Mutating a nanobody against a Rothia DUF2218 protein

A phenylalanine set in a helix, with an arginine next to it and a lysine one turn away, is the most distinctive residue of this site on the DUF2218 domain-containing protein from Rothia. The site is mostly helical and rich in basic side chains, and the binder modelled against it was a nanobody (VHH). All structures and binding outcomes here were computed, and none came from an experiment.

Target sequence: MSDSAYPALETLTARSRALVATDRPARYAKQLASHFGHKILAEEIADGHRLTFNRDGNFGGYADILVQPLDGADRLILHVYAEDAEKRERLEQVVGGHLERFGEKDGLVVTFTPGD

Starting nanobody: QVQLAESGGGLVQAGGSLRLSCAASGRTDGLFSMGWFRQAPGKERDFVAGIQGFDDETYYADSVKGRFTITRDNYKNTLYLQMDSLKPEDTAVYYCKGYQPSDGDYGDEEVWGQGTLVTVSS

Backbone model:
Amino acid sequence: MSDSAYPALETLTARSRALVATDRPARYAKQLASHFGHKILAEEIADGHRLTFNRDGNFGGYADILVQPLDGADRLILHVYAEDAEKRERLEQVVGGHLERFGEKDGLVVTFTPGD
Amino acid sequence: QVQLAESGGGLVQAGGSLRLSCAASGRTDGLFSMGWFRQAPGKERDFVAGIQGFDDETYYADSVKGRFTITRDNYKNTLYLQMDSLKPEDTAVYYCKGYQPSDGDYGDEEVWGQGTLVTVSS
């Protein structure tokens, strides 16, 4: 359990996940984490980074950017954790939209599936 | 807060070359990725070439691969597009694009130049 001023991950019930098809999961994961790390807290975690979305005390949620093996190859996986569906959906738009823009010429598509 | 200005357009014969420049001014330390787009008359604005700020990786539309080269001079904050083996279908207004952080939001905002006309005659 984290000692942070933000809600524990386990208490956030509005969740979604995206499995992003790319031949370069680590490259895009680093780009996404580096980009947001200029604006918000980005912490290393197992297999990737956790972004903490908070602006002026308004907690928006977490996004995890992970590179994990699946079927013999590393895959780029995004998880969103939020207090409610509106915040979850907002983070999906922000994180997914940025990644799609970064990977436009590779045809990256980010589709979040609610739940875990 | 960032402004982009293109130059170097003009009239050129097919098979010829031009070099476009895009000078960035203002708070250029916030620019991330940059690229060139073009818009032919009556058409949508199309991607031509880009360079990622993260690792300087370059990307090209299939129609210009092998003929166009994008480069960036970080010392001068200037983006270049070297256009060789020009064809009449390359005729368009060429635009420079960048991204900068948006104030008060997690997102980025697009920054565009005013465009420079390239006309390739047959």

Residues are numbered sequentially along each chain, not by an antibody scheme, which makes that phenylalanine target Phe102. Each variant was built on the current lead and compared with it, beginning with the starting nanobody.

Y59K+Y99M+Y106N replaced three binder tyrosines. Tyr59 in CDR2 had rested on target Lys105, and Tyr99 in CDR3 on target Arg101. Tyr106, also in CDR3, had lain against target Ile40, Phe53 and Arg55, with hydrogen bonds to Lys39 and the backbone of Asn54 and Arg55. The variant was a poorer predicted binder and could not be placed reliably on the target. Lost aromatic surface was a plausible cause, though no single mutation could be blamed.

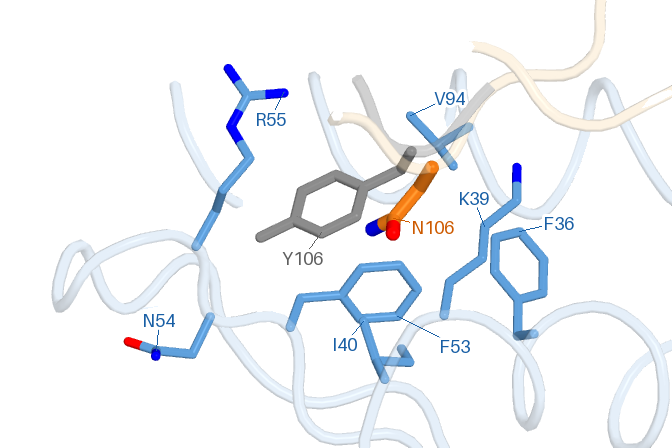
Y106N laid onto the earlier pose near target Ile40, Phe53 and Arg55, with the old side chain gray, the new one orange and target residues blue. Here and below, any dashes link polar atoms that lie close in one sampled model; the description keeps to bonds found in a majority of the models.

E57W changed a CDR2 glutamate that had formed salt bridges with target Arg24 and Arg27. It was predicted to be harmful, and no dependable binding geometry emerged. Tryptophan is bulky and uncharged, so it probably made a poor substitute for a carboxylate between those arginines.

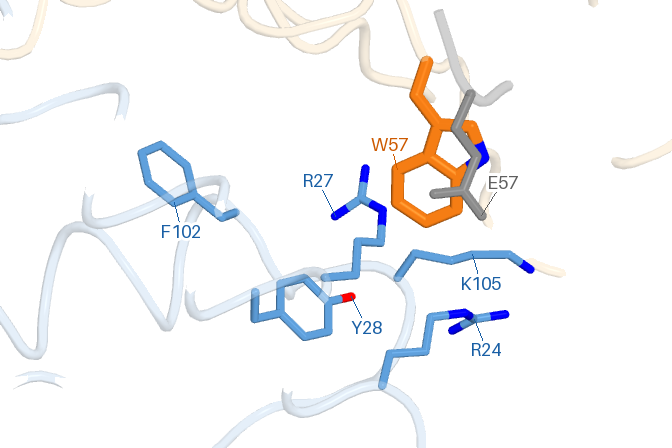
E57W with target Arg24, Arg27, Tyr28, Phe102 and Lys105.

F32T+Y99H+G107T altered binder Phe32 in CDR1, which had touched target Phe102, along with Tyr99 on target Arg101 and Gly107, whose backbone had hydrogen-bonded to target Lys39. The set was predicted to be harmless but no improvement, and it was not kept. Thr32 met target His35, His99 lay against and hydrogen-bonded to target Arg101, and Thr107 grazed target Val94 and His98. The new contacts may have offset the losses, which included the backbone bonds from binder positions 106 and 107 to target Lys39.

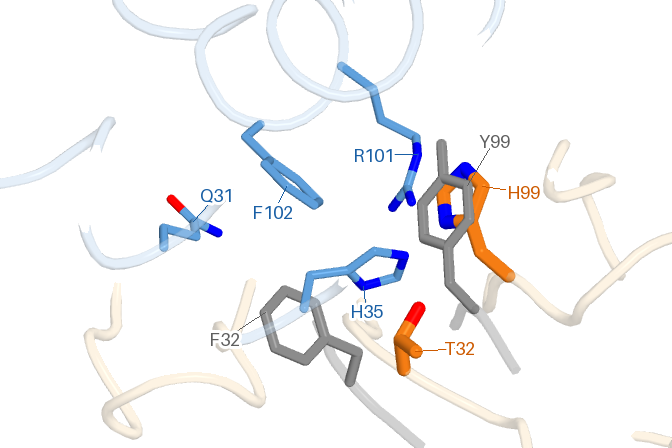
F32T+Y99H with target Gln31, His35, Arg101 and Phe102.

E57L put leucine in place of the glutamate paired with target Arg24 and Arg27. This variant was expected to be a weaker binder, and its position on the target was uncertain. Since leucine is much smaller than tryptophan and also fared badly, the missing negative charge looked a likelier explanation than bulk.

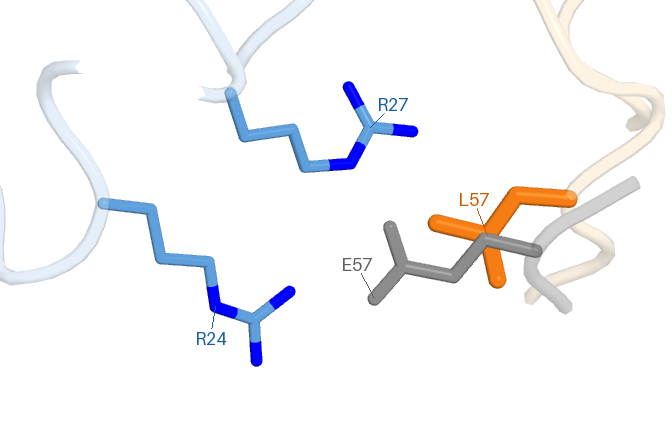
E57L beside target Arg24 and Arg27.

Q52M+Y59F+G107Y involved binder Gln52 in CDR2, which had hydrogen-bonded to target Gln31 and the backbone of Phe102, as well as Tyr59 on target Lys105 and Gly107 by target Lys39. The result was a poorer predicted binder with no trustworthy pose. Methionine cannot reproduce an amide's hydrogen bonds, and tyrosine needs far more room than glycine, so either could have contributed.

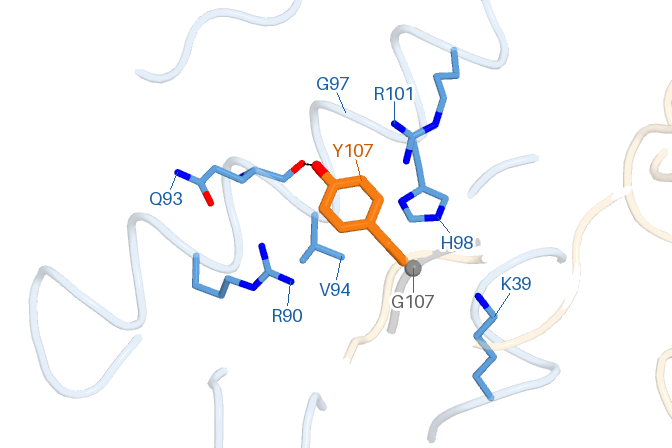
G107Y among target Lys39, Arg90, Val94 and His98.

E57S+Y99F+D108E changed Glu57 at the target's arginine pair, Tyr99 on target Arg101, and Asp108 in CDR3, which had a hydrogen bond to target His35 and a salt bridge to target Lys39. Together they were predicted to be harmful. The complex was too uncertain to read contacts from, but the outcome fitted the earlier losses of charge at binder position 57.

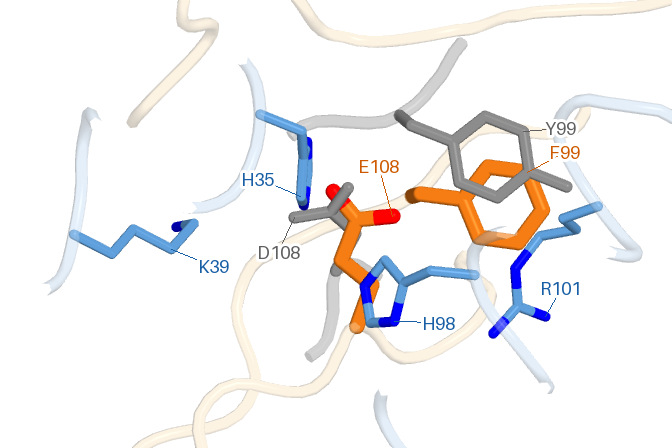
D108E+Y99F with target His35, Lys39, His98 and Arg101.

G107P acted only on the CDR3 glycine whose backbone had bonded to target Lys39. It gave a poorer predicted binder that lacked a well-defined pose. Proline restricts the backbone and has no amide hydrogen, so it may have prevented the loop from taking the required shape.

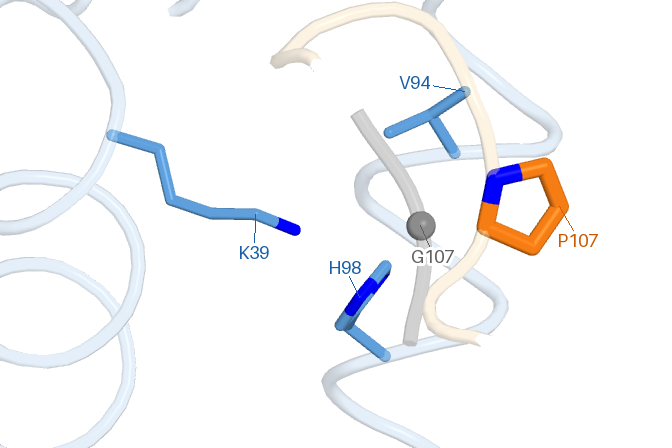
G107P near target Lys39, Val94 and His98.

F54I+D55E+Y106S spanned two binder loops. In CDR2, Phe54 had covered target Lys30, Gln31 and Ser34, and Asp55 had paired with target Arg27, while Tyr106 had occupied the patch at target Ile40 and Phe53. The variant was expected to be a weaker binder, and no reliable arrangement was found. Removing two rings probably cost packing, although the longer acid could also have mattered.

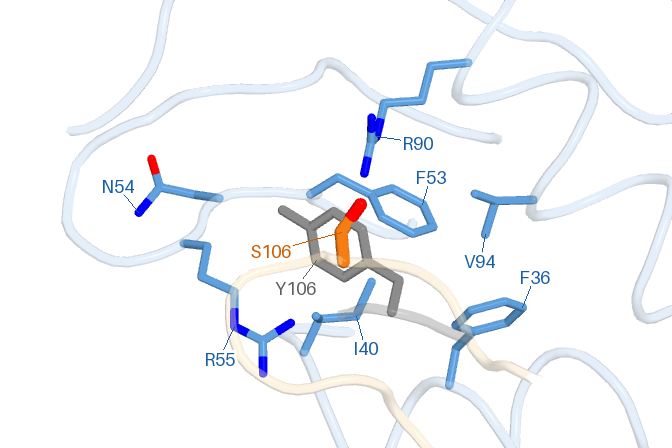
Y106S with target Phe36, Ile40, Phe53, Arg55 and Val94.

Y106E+G107E placed acids at neighbouring CDR3 positions that had contacted target Lys39 and, for the tyrosine, the Ile40 and Phe53 patch. The pair was predicted to be harmful and left the pose unresolved. The site is basic overall, but this patch is largely nonpolar and would presumably repay little of the cost of stripping water from a carboxylate.

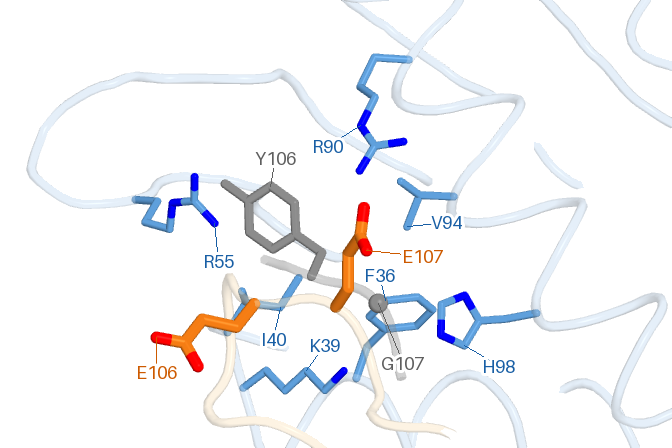
Y106E+G107E laid onto the earlier pose, near target Lys39, Ile40, Arg55 and Val94.

D108I exchanged the aspartate bonded to target His35 and Lys39 for a branched hydrocarbon. This variant was expected to be a far stronger binder and became the current lead. Ile108 settled against target Gly97, His98 and Arg101. Elsewhere, binder Tyr99 gained packing and a hydrogen bond with target Glu104, and Tyr106 reached target Val94 while losing its backbone bond to Lys39. A glycine leaves a shallow hollow on a helix, and covering the one at target Gly97 was probably worth more than the polar contacts given up.

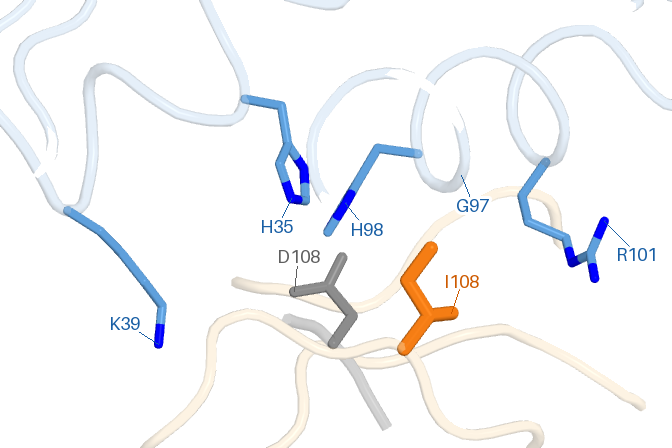
D108I with target His35, Lys39, Gly97, His98 and Arg101.

G104R, made on the D108I lead, replaced a CDR3 glycine that had only brushed target Arg55. The mutation was predicted to be harmful. The new arginine made the same marginal contact, so the contacts did not explain the result. Charge repulsion or reduced loop flexibility were possibilities.

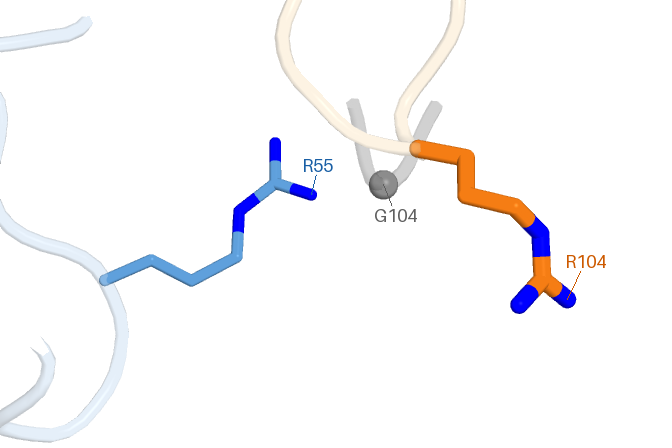
G104R beside target Arg55.

Q52Y put a ring where glutamine had hydrogen-bonded to target Gln31 and the Phe102 backbone. It produced a far poorer predicted binder with no credible pose. The slim amide had linked two helical stretches of the target, and tyrosine was likely too large and differently shaped to do the same.

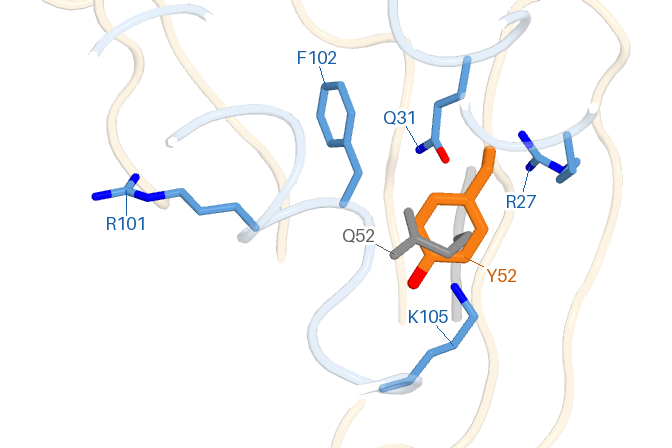
Q52Y among target Gln31, Arg101 and Phe102.

Y99F+G104D removed the hydroxyl from Tyr99, which had lain on target Arg101 and Glu104 and hydrogen-bonded to the latter, and changed the glycine near target Arg55. The variant was expected to be a weaker binder. Phe99 kept target Arg101 but lost Glu104, while binder Asp104 made a backbone hydrogen bond to target Arg55. The missing hydroxyl was a reasonable suspect, but its effect could not be separated from that of losing the glycine.

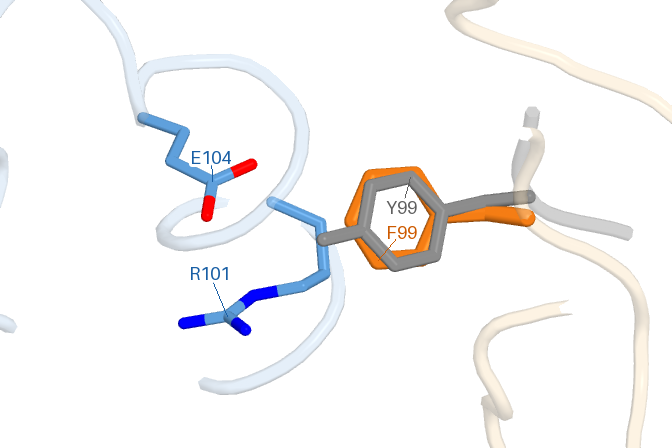
Y99F with target Arg101 and Glu104.

P101M+Y106W enlarged two CDR3 residues. Pro101 had scarcely reached target Lys39, and Tyr106 had sat on target Ile40, Phe53 and Val94. The pair was predicted to be helpful and joined D108I in the current lead. Met101 lay across target His35, Phe36, Lys39 and His98. Trp106 kept the tyrosine's partners and added target Arg55 and a backbone hydrogen bond to target His98. Binder Asp29 also gained a salt bridge to target Lys39, and binder Asp103 a backbone bond to target Arg55. Fuller coverage of nonpolar surface was the likely benefit, though neither mutation was tested alone.

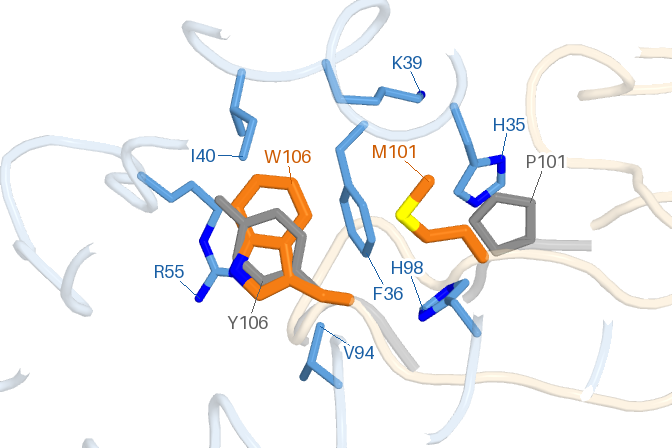
P101M+Y106W with target His35, Phe36, Ile40, Val94 and His98.

Y59R+G104R+I108V changed Tyr59 on target Lys105, Gly104 at the edge of target Arg55, and Ile108 on target Gly97, His98 and Arg101. This was a better predicted binder, and all three mutations were carried forward. Arg59 kept target Lys105 and formed a salt bridge with target Glu104, Val108 retained the isoleucine's partners, and binder Arg104 hardly touched the target. Binder Gln52 moved its hydrogen bond from the backbone of target Phe102 to that of Arg101 and now leaned on Phe102. The new salt bridge was an appealing explanation, particularly as G104R alone had been predicted to be harmful, but no variant isolated it.

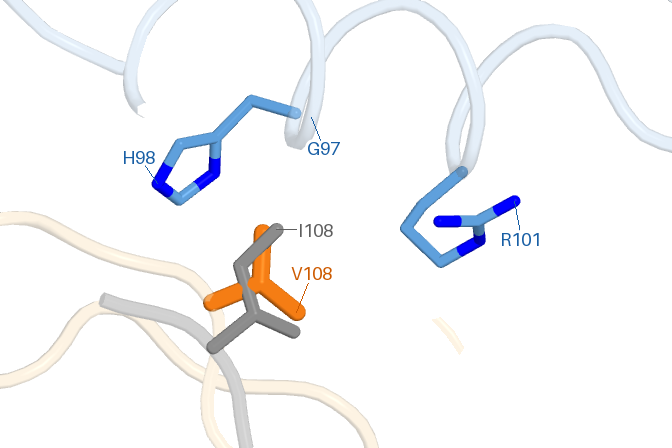
I108V against target Gly97, His98 and Arg101.

Q100T altered a CDR3 glutamine with no consistent target contact. It was predicted to be harmless, with no gain, and the current lead stayed. Threonine made no lasting contact either, which probably accounted for the indifference.

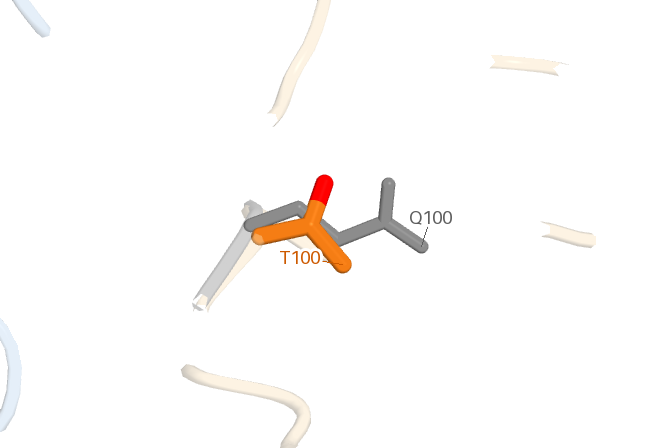
Q100T, with no target residue close enough to be drawn.

F54I+R104F replaced binder Phe54, which had rested on target Lys30 and Gln31, and binder Arg104, near target Arg55. The variant was expected to be a much weaker binder. Ile54 contacted target Arg24, Arg27, Tyr28 and Gln31, Phe104 made a backbone bond to target Arg55, and the CDR2 acids gained salt bridges. However, binder Gln52 lost its hold on target Gln31, Arg101 and Phe102. That loss may have outweighed all the additions, whichever mutation caused it.

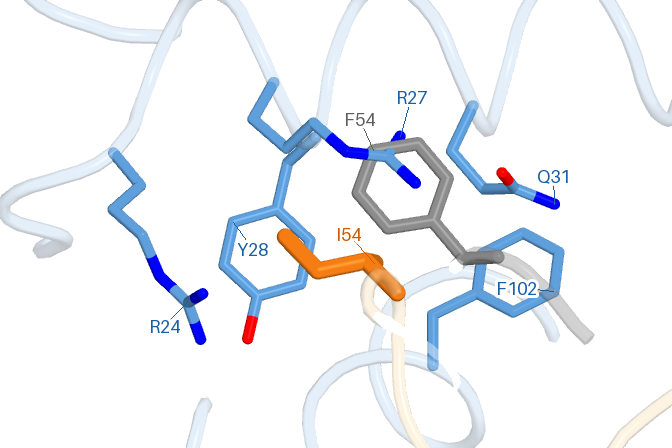
F54I, with the old binder laid onto the new pose, near target Arg24, Arg27, Tyr28 and Gln31.

G107H added a side chain where glycine had lightly touched target Arg90, Val94 and His98. It was predicted to be very harmful. His107 hydrogen-bonded to target Gln93 and pressed on Val94, but the nanobody shifted, separating its Gln52 from target Arg101 and Phe102 and its Glu57 from target Lys105. The ring seemed to have levered CDR2 out of place, whereas the smaller threonine had been tolerated in an earlier combination.

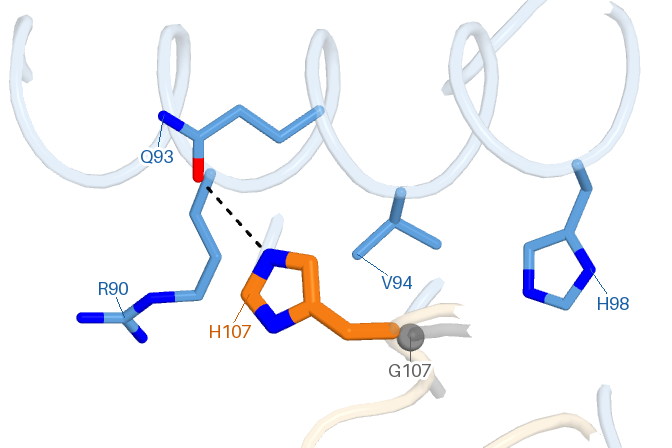
G107H with target Arg90, Gln93, Val94 and His98.

Q52F+Y99R changed the glutamine contacting target Gln31, Arg101 and Phe102, and the tyrosine contacting target Arg101 and Glu104. A far poorer predicted binder resulted, and its placement could not be trusted. This echoed Q52Y and suggested again that a ring did not fit there, although a new positive charge beside target Arg101 may have added to the damage.

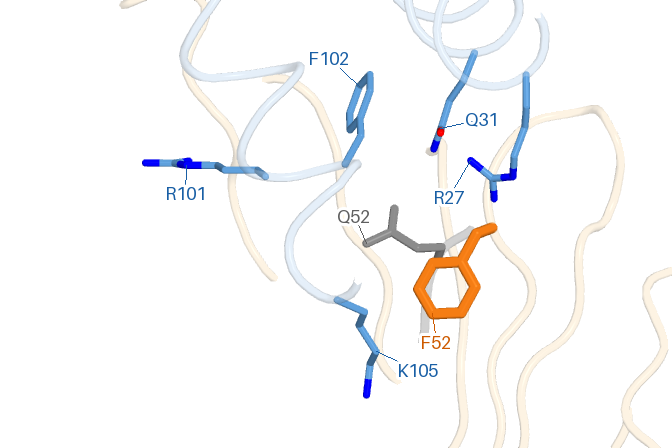
Q52F among target Gln31, Arg101, Phe102 and Lys105.

The best design overall was Y59R+P101M+G104R+Y106W+D108V relative to the start. It was a far better predicted binder than the starting nanobody, and its interface was modelled with confidence.

Final nanobody: QVQLAESGGGLVQAGGSLRLSCAASGRTDGLFSMGWFRQAPGKERDFVAGIQGFDDETRYADSVKGRFTITRDNYKNTLYLQMDSLKPEDTAVYYCKGYQMSDRDWGVEEVWGQGTLVTVSS

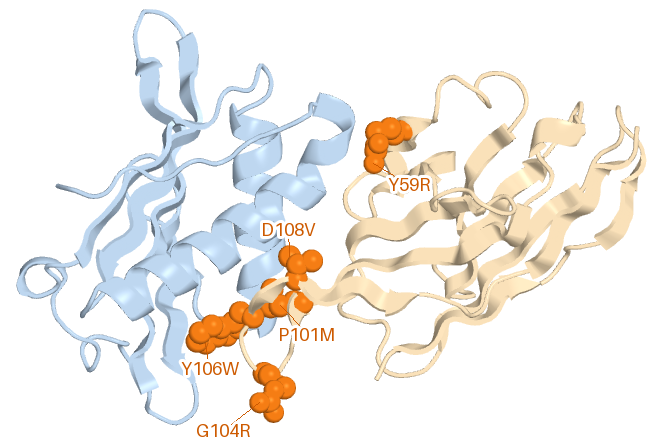
The whole final complex, with the target pale blue, the binder pale orange and side chains that differ from the start as orange spheres.

For this target, the predictions favored a binder with nonpolar packing in CDR3, despite the site's positive charge. That meant isoleucine or valine at binder position 108, over target Gly97 and His98, and Met101 together with Trp106 over target Phe36, Ile40, Phe53 and Val94. Around that core they favored matched polar groups: binder Gln52 between target Gln31 and the Arg101 backbone, Glu57 at target Arg24 and Arg27, and, on evidence from combinations only, Tyr99 and Arg59 at target Glu104. The best design also kept binder Phe32 and Phe54 against the helices, and acids facing target Lys39 and Arg90.

The predictions disfavored rings at binder position 52, loss of the acid at 57, proline or bulky residues at 107, and combinations that put small or charged residues at 106. Binder Arg104 was not a feature to copy on this evidence, since it barely met the target and was predicted to be harmful when tried alone.